The target is an Smr/MutS family protein from Mesomycoplasma, or possibly one domain of it. Its site spans the amino-terminal region and strands and loops later in the chain, mixing hydrophobic and charged side chains. The binder is an antibody Fv. All structures are modelled, and every effect on binding is computed from a predicted interface rather than measured.

Target: MNNNWDRKYTIDLHGQNSDDAIIKLSNALFSFSNNENLDELEIIVGKGTGVLKIFIRDFLEKEGHFFIETEERDSFIVLKNNLKW

Starting antibody: VH: DVQLQESGPSLVKPSQTLSLTCSVTGDPGNSDEISWIRKFPGNRLEYMGYVNYKGKTTYNPSLKSRISITRDTSKNQYYLDLNSVTTEDTATYYCANDDMPYWGQGTLVTVSA VL: DIVLTQSPATLSVTPGNSVSLSCRASQSVDYLLHWYQQKSHESPRLLIKYEFFRLSGIPSRFRGRGRGTRFRLSINSVETEDFGMYFCQQARKAPYTFGGGTKLEIK

Backbone model:
């Protein structure tokens, strides 16, 4: 199916410790990168203590992903590389 | 495929409650939020509010005292209630999925004595 | 509420020419701005998500750019099917408000 309903995937990491979160995130990023039918990955981190948010932000930055932070949804939105033209 | 369709009365009298249903067919995947938006005569769009997959609602402050958005997960239906309507509530009402590009076809509701 | 101001209100163009539509936000919305097209008697159609991200099936002549408070939608070589209303919407903070729209019409 090649419509926009099928092009976004969401994972929910709120309440996870950093070790479990990175495993889930790494798996999601790998699947996202290898699925040509996905354009967008949303990563819900929740408010918590803020430690998970900082950790995920640092991870995404070091891995070179383009992302947008959303305050209202407590999430990161990762978009496919090289779409800024 | 996922499709959205609004239904309800096309004419409502002032001071009554406007009640609309959004019926969703198909499988929307793992994210399921429905928003209500209305378009006034003169092409102005107003975001009314949403309900998310956990049932949490967020309403436009301008409507907060009059609006209610609810859902019935067993029927895959979403409901808009707008209390104490006036002629200024005459508009085309849409439901839409915030995480997806598609809107229902819209239903015109006229508020007239 | 975040106010979005679209200009011009109406834009007349001969098919084949290019245009640029403006949307200004009263406060920063980062990349969280979307563009919609609405033709007569149709529902709004999402063209561009996150200011630059063109949805599948949207012609490449539609391009968004901007960040923060100033955004533009450009349409290169306008085709007759492009005439209609264009709305921006911010998605940073509820209520997710819309701009007043720009009507694109044939010159």

Numbering is sequential along each chain. Antibody positions are labelled heavy-chain or light-chain; other residues belong to the target.

The first mutant combines heavy-chain N52D and K54R with light-chain Y31M. Heavy-chain Asn52 makes no stable contact and heavy-chain Lys54 grazes His14, while light-chain Tyr31 packs against Phe66 and Ile68 and hydrogen-bonds to Lys84. Relative to the start, the predicted outcome is a gain, and this becomes the running best. The methionine retains the packing without the hydrogen bond, suggesting that a nonpolar side chain suffices. Neither new heavy-chain residue holds a contact, although heavy-chain Tyr53 now bonds to Asp12. No substitution can be credited individually.

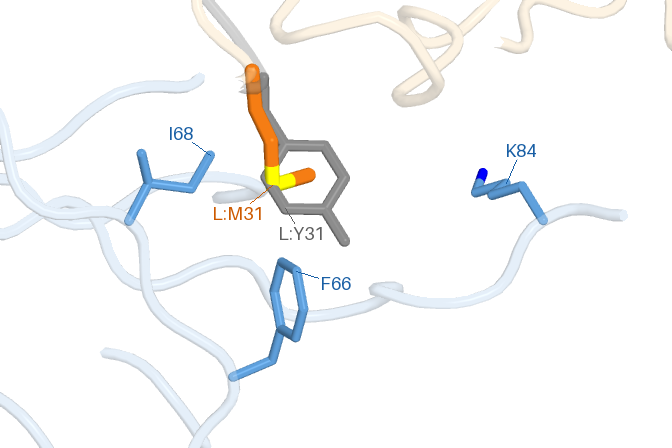
Light-chain Y31M beside Phe66, Ile68 and Lys84, with the old side chain gray, the new one orange and target residues blue. In every panel, a dashed line is a polar contact in that particular model; some don't hold up in repeat predictions, and the text doesn't count them.

Heavy-chain Y53F is tested with light-chain Y50D and A94E. Heavy-chain Tyr53 bonds to Asp12, and the light-chain Ala94 backbone to Glu72; light-chain Tyr50 bonds to Glu40 and packs against it, Ile68, Ile77 and Leu79. The target is predicted to find this a far looser partner, so the running best stands. No reliable pose emerges. Plausibly, losing the ring empties a hydrophobic patch while both new carboxylates face glutamates.

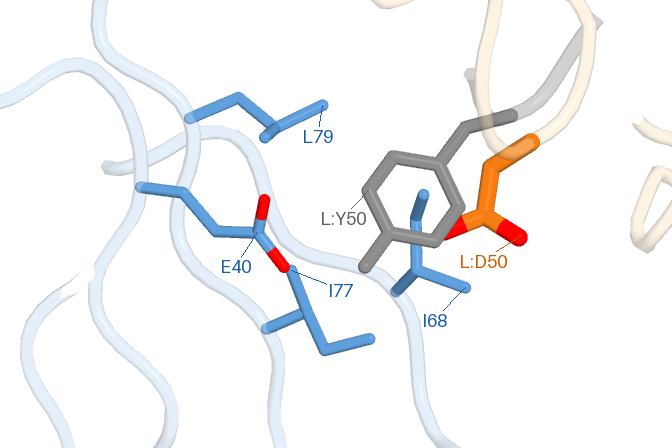
Light-chain Y50D, laid onto the earlier pose, with Glu40, Ile68, Ile77 and Leu79.

Heavy-chain P28L and P101Y replace prolines that now lack stable contacts, and light-chain F53M replaces a ring lying against Asp39 and Leu79. This variant is predicted to bind more strongly and is carried forward. The pose shifts: the methionine meets Asp39 and Leu83, light-chain Leu32 gains Ile68, and light-chain Phe52 gains Leu83. Neither new heavy-chain residue settles on the target, so better light-chain seating may explain the gain.

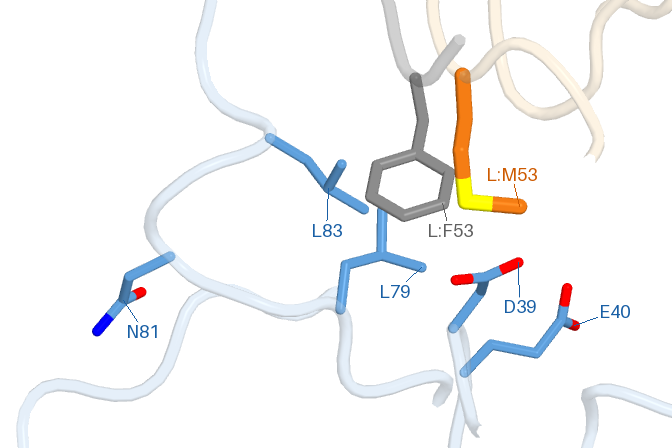
Light-chain F53M with Asp39, Leu79 and Leu83.

Heavy-chain T58Y enlarges a residue with no lasting target contact. Once it is introduced, the modelled interaction persists essentially unaltered, and the threonine stays. The tyrosine also seems out of reach, although heavy-chain Tyr101 now packs on Trp5.

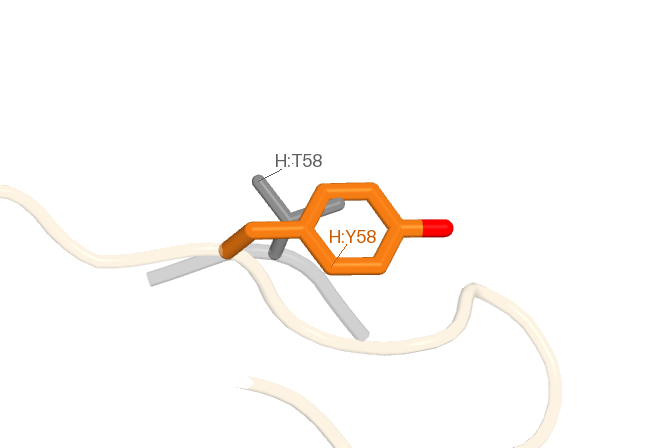
Heavy-chain T58Y, with no target residue near enough to draw.

Heavy-chain D32N and Y53N alter an aspartate without stable contacts and a tyrosine that only brushes Asp12. The computed outcome is a gain, giving a new running best. Neither asparagine engages the target, but Trp5 acquires a backbone hydrogen bond with heavy-chain Leu28 and packing from heavy-chain Asp98 and Tyr101. The benefit may therefore be indirect, through loop positioning.

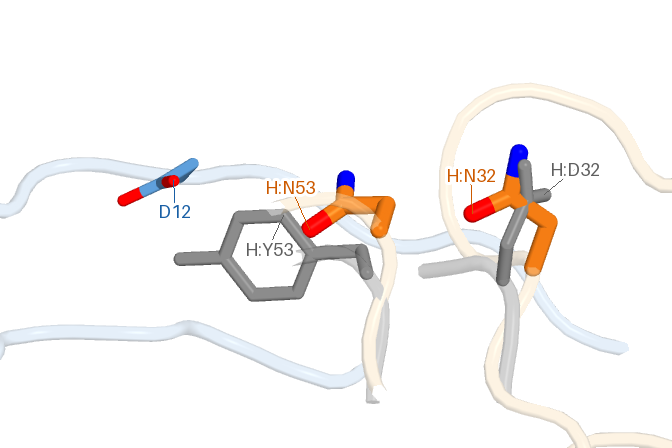
Heavy-chain Y53N and D32N, with Asp12.

Heavy-chain L28A shortens the residue whose backbone bonds to Trp5. The target is expected to find this a looser partner, and the leucine is retained. Alanine makes no stable contact, and heavy-chain Asp98 also leaves Trp5, although heavy-chain Val2 and Asn97 pack against it. The larger side chain may help seat the loop.

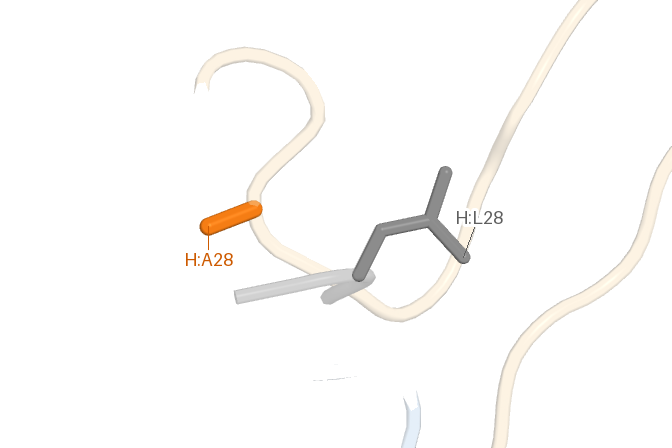
Heavy-chain L28A, with the old binder laid onto the new pose and no target residue near enough to draw.

Heavy-chain R54S removes an arginine that, in the current model, hydrogen-bonds to His14. The variant is predicted to bind about as strongly and is not adopted. Serine loses the contact, implying that this bond contributes little.

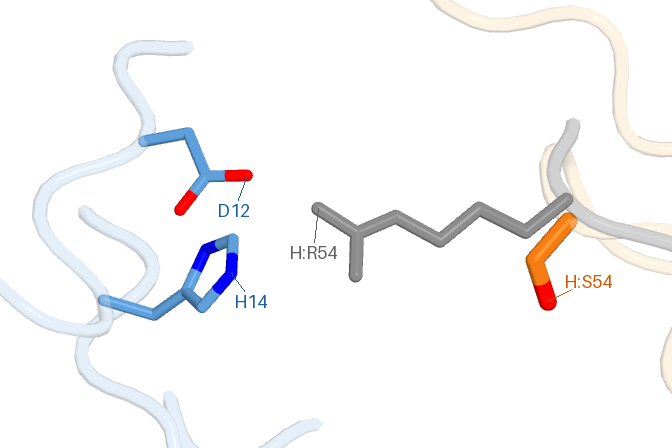
Heavy-chain R54S with Asp12 and His14.

Heavy-chain S31R lengthens a residue that packs on Trp5. Once it is introduced, the modelled interaction strengthens, and the arginine joins the running best. It packs against Trp5 and Lys8 and hydrogen-bonds to both backbones, probably because its long stem can lie along side chains while its tip reaches carbonyl oxygens. Heavy-chain Leu28 trades its hydrogen bond for packing on Trp5, and heavy-chain Asn97 and Asp99 gain packing on Trp5 and Lys8, respectively.

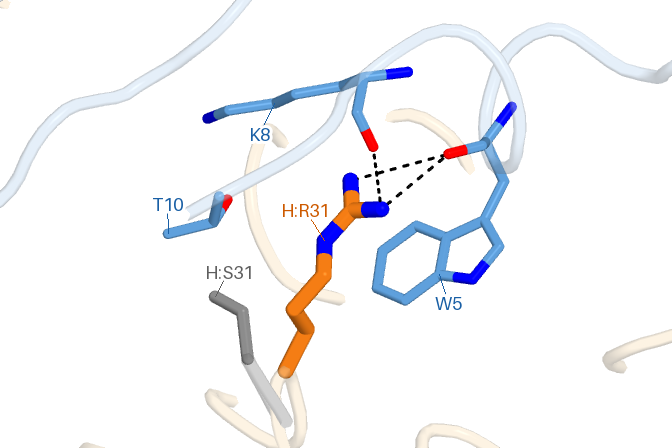
Heavy-chain S31R with Trp5, Lys8 and Thr10.

Heavy-chain D98R is combined with light-chain L55V and A91S. Heavy-chain Asp98 packs on Trp5 and forms a salt bridge with Arg73; light-chain Leu55 touches Asn4, and light-chain Ala91 has no stable partner. The predicted outcome is a large loss, and none is kept. The arginine pairs with Glu42 but leaves Trp5 and sits near Lys8 and Arg73, where repulsion is likely. The valine loses Asn4, and the serine merely skims Glu72.

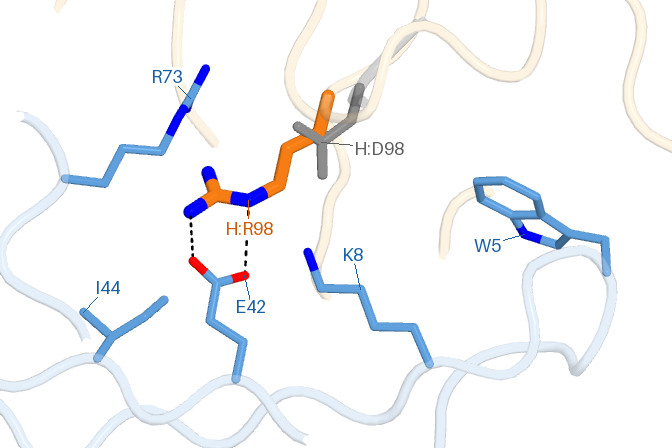
Heavy-chain D98R with Trp5, Lys8, Glu42 and Arg73.

Light-chain F52N replaces a ring packed against Phe66, Leu79 and Leu83. The target is predicted to find this a looser partner, so the phenylalanine stays. Asparagine touches only Trp85; a small polar amide apparently cannot cover the hydrophobic cluster.

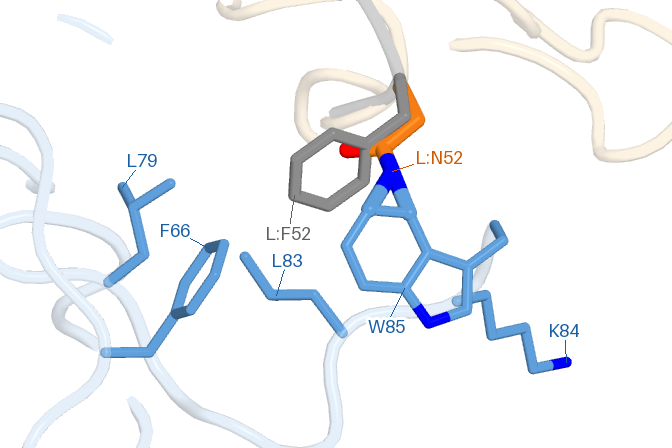
Light-chain F52N with Phe66, Leu79, Leu83 and Trp85.

Light-chain A91S, at a position lacking stable contacts, is now tested alone. The variant is expected to bind about as strongly, leaving the running best unchanged. Serine likewise finds no firm partner, which suggests that the earlier large loss arose from heavy-chain D98R, light-chain L55V or both.

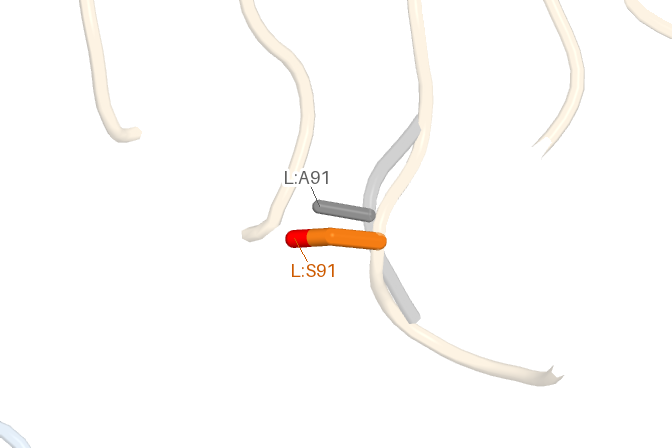
Light-chain A91S, with no target residue near enough to draw.

Heavy-chain D98R, replacing the aspartate at Trp5 and Arg73, returns with light-chain R92Y and A94S. Light-chain Arg92 grazes Glu71 and Glu72, and the light-chain Ala94 backbone bonds to Glu72. With these introduced, the modelled interaction weakens, and they are discarded. The arginine again approaches Lys8 and Arg73 despite pairing with Glu42, while both new light-chain residues only brush Glu72. Repulsion and the lost backbone bond may each contribute.

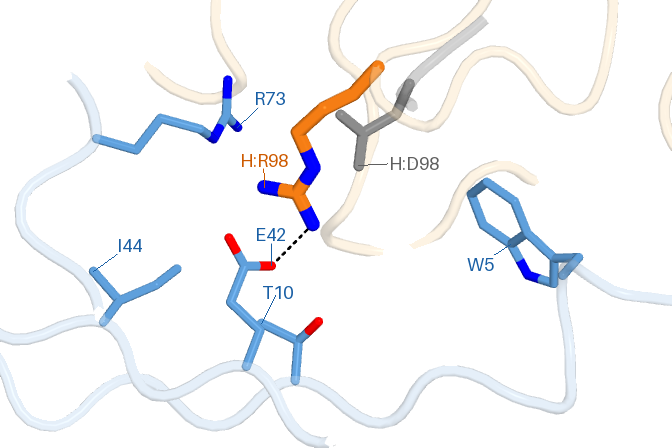
Heavy-chain D98R with Trp5, Glu42 and Arg73.

Heavy-chain N53F accompanies light-chain F52N and Y96R. Heavy-chain Asn53 has no stable contact, light-chain Phe52 covers Phe66, Leu79 and Leu83, and light-chain Tyr96 skims Glu72. The computed outcome is a loss, so the running best stands. The new phenylalanine packs on Asp12 and Ile44, and the arginine forms a salt bridge with Glu72, though close to Arg73. The asparagine again gives up the hydrophobic packing, which could alone account for the result.

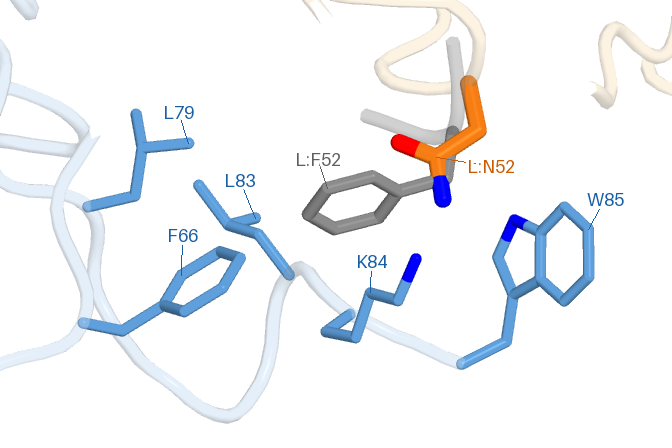
Light-chain F52N with Phe66, Leu79, Leu83 and Trp85.

Heavy-chain L28M and D99T are joined by light-chain Y50H. Heavy-chain Leu28 packs on Trp5, heavy-chain Asp99 pairs with Lys8, and light-chain Tyr50 contacts Glu40, Ile68, Ile77 and Leu79. The target is expected to find this a much looser partner, and it is set aside. The methionine keeps Trp5, but the pose shifts, with the threonine bonding to Asp6 and the heavy-chain salt bridges from Asp99 to Lys8 and Asp98 to Arg73 lost. Histidine still bonds to Glu40 but no longer packs on it or Leu79. Lost charge pairing and reduced packing are both plausible causes.

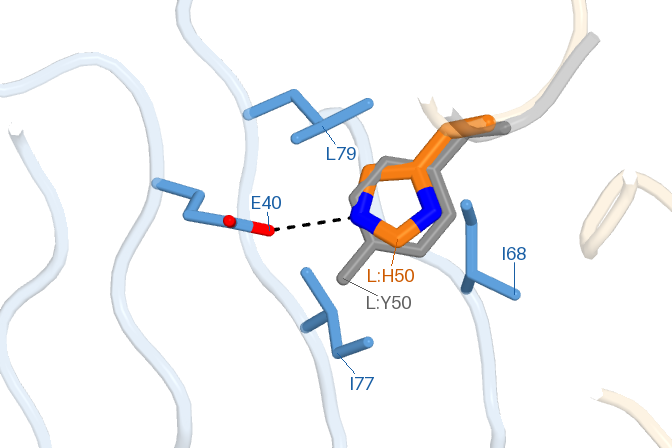
Light-chain Y50H with Glu40, Ile68, Ile77 and Leu79.

Heavy-chain R31N is made with light-chain L32N and Y96R. Heavy-chain Arg31 holds Trp5 and Lys8, light-chain Leu32 packs on Ile68 and Thr70, and light-chain Tyr96 lies lightly against Glu72. The variant is predicted to bind less strongly and is not kept. The heavy-chain asparagine bonds to Thr10 instead, and three neighbours lose Trp5. The light-chain asparagine exchanges Ile68 for a bond to the Glu69 backbone, and the arginine again pairs with Glu72 near Arg73. These polar contacts apparently cannot replace the lost packing.

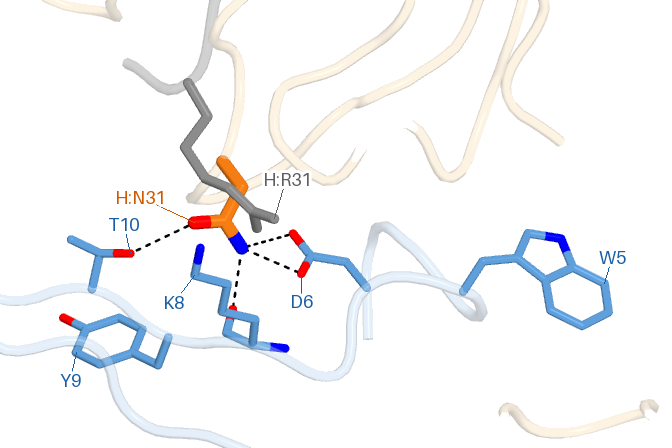
Heavy-chain R31N with Trp5, Lys8 and Thr10.

Heavy-chain D98Q is combined with light-chain D30P and S56D. Heavy-chain Asp98 contacts Trp5 and Arg73, light-chain Asp30 grazes Ile68, and the light-chain Ser56 backbone bonds to Asn4. With these introduced, the modelled interaction persists roughly unaltered, as does the running best. The proline makes no stable contact, while the new aspartate retains the Asn4 bond and touches Arg7. Glutamine keeps Trp5 without the salt bridge, suggesting that neutrality is tolerated here, although its companions could mask a cost.

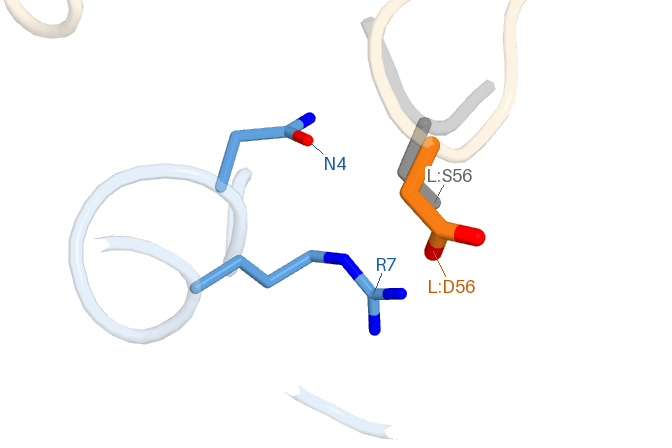
Light-chain S56D with Asn4 and Arg7.

The best design overall carries heavy-chain P28L, S31R, D32N, N52D, Y53N, K54R and P101Y with light-chain Y31M and F53M. It has a confidently modelled interface and is predicted to bind far better than the start.

Final antibody: VH: DVQLQESGPSLVKPSQTLSLTCSVTGDLGNRNEISWIRKFPGNRLEYMGYVDNRGKTTYNPSLKSRISITRDTSKNQYYLDLNSVTTEDTATYYCANDDMYYWGQGTLVTVSA VL: DIVLTQSPATLSVTPGNSVSLSCRASQSVDMLLHWYQQKSHESPRLLIKYEFMRLSGIPSRFRGRGRGTRFRLSINSVETEDFGMYFCQQARKAPYTFGGGTKLEIK

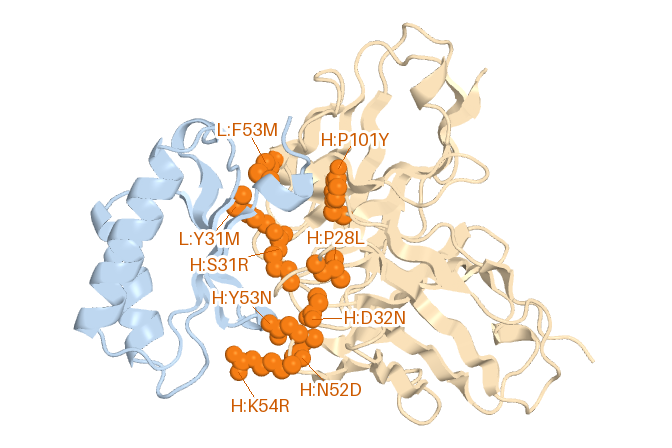
The final complex, with the target pale blue, the binder pale orange and side chains differing from the start as orange spheres.

The predictions favor a binder that holds two surfaces. Around Trp5 and Lys8, they favor leucine over alanine at heavy-chain 28 and arginine at heavy-chain 31, with heavy-chain Tyr101 and Tyr102 also packing on the tryptophan. Heavy-chain Glu33 and Asp99 supply counter-charges for Arg73 and Lys8, and heavy-chain 98 appears to accept an acidic or neutral residue. Across Phe66, Ile68, Ile77, Leu79 and Leu83, they favor light-chain Tyr50 and Phe52, flanked by nonpolar residues at light-chain 31, 32 and 53. They disfavor small polar replacements on this patch and, less certainly because these were never tested alone, arginine near Arg73 at heavy-chain 98 or light-chain 96 and added acids facing Glu40 or Glu72.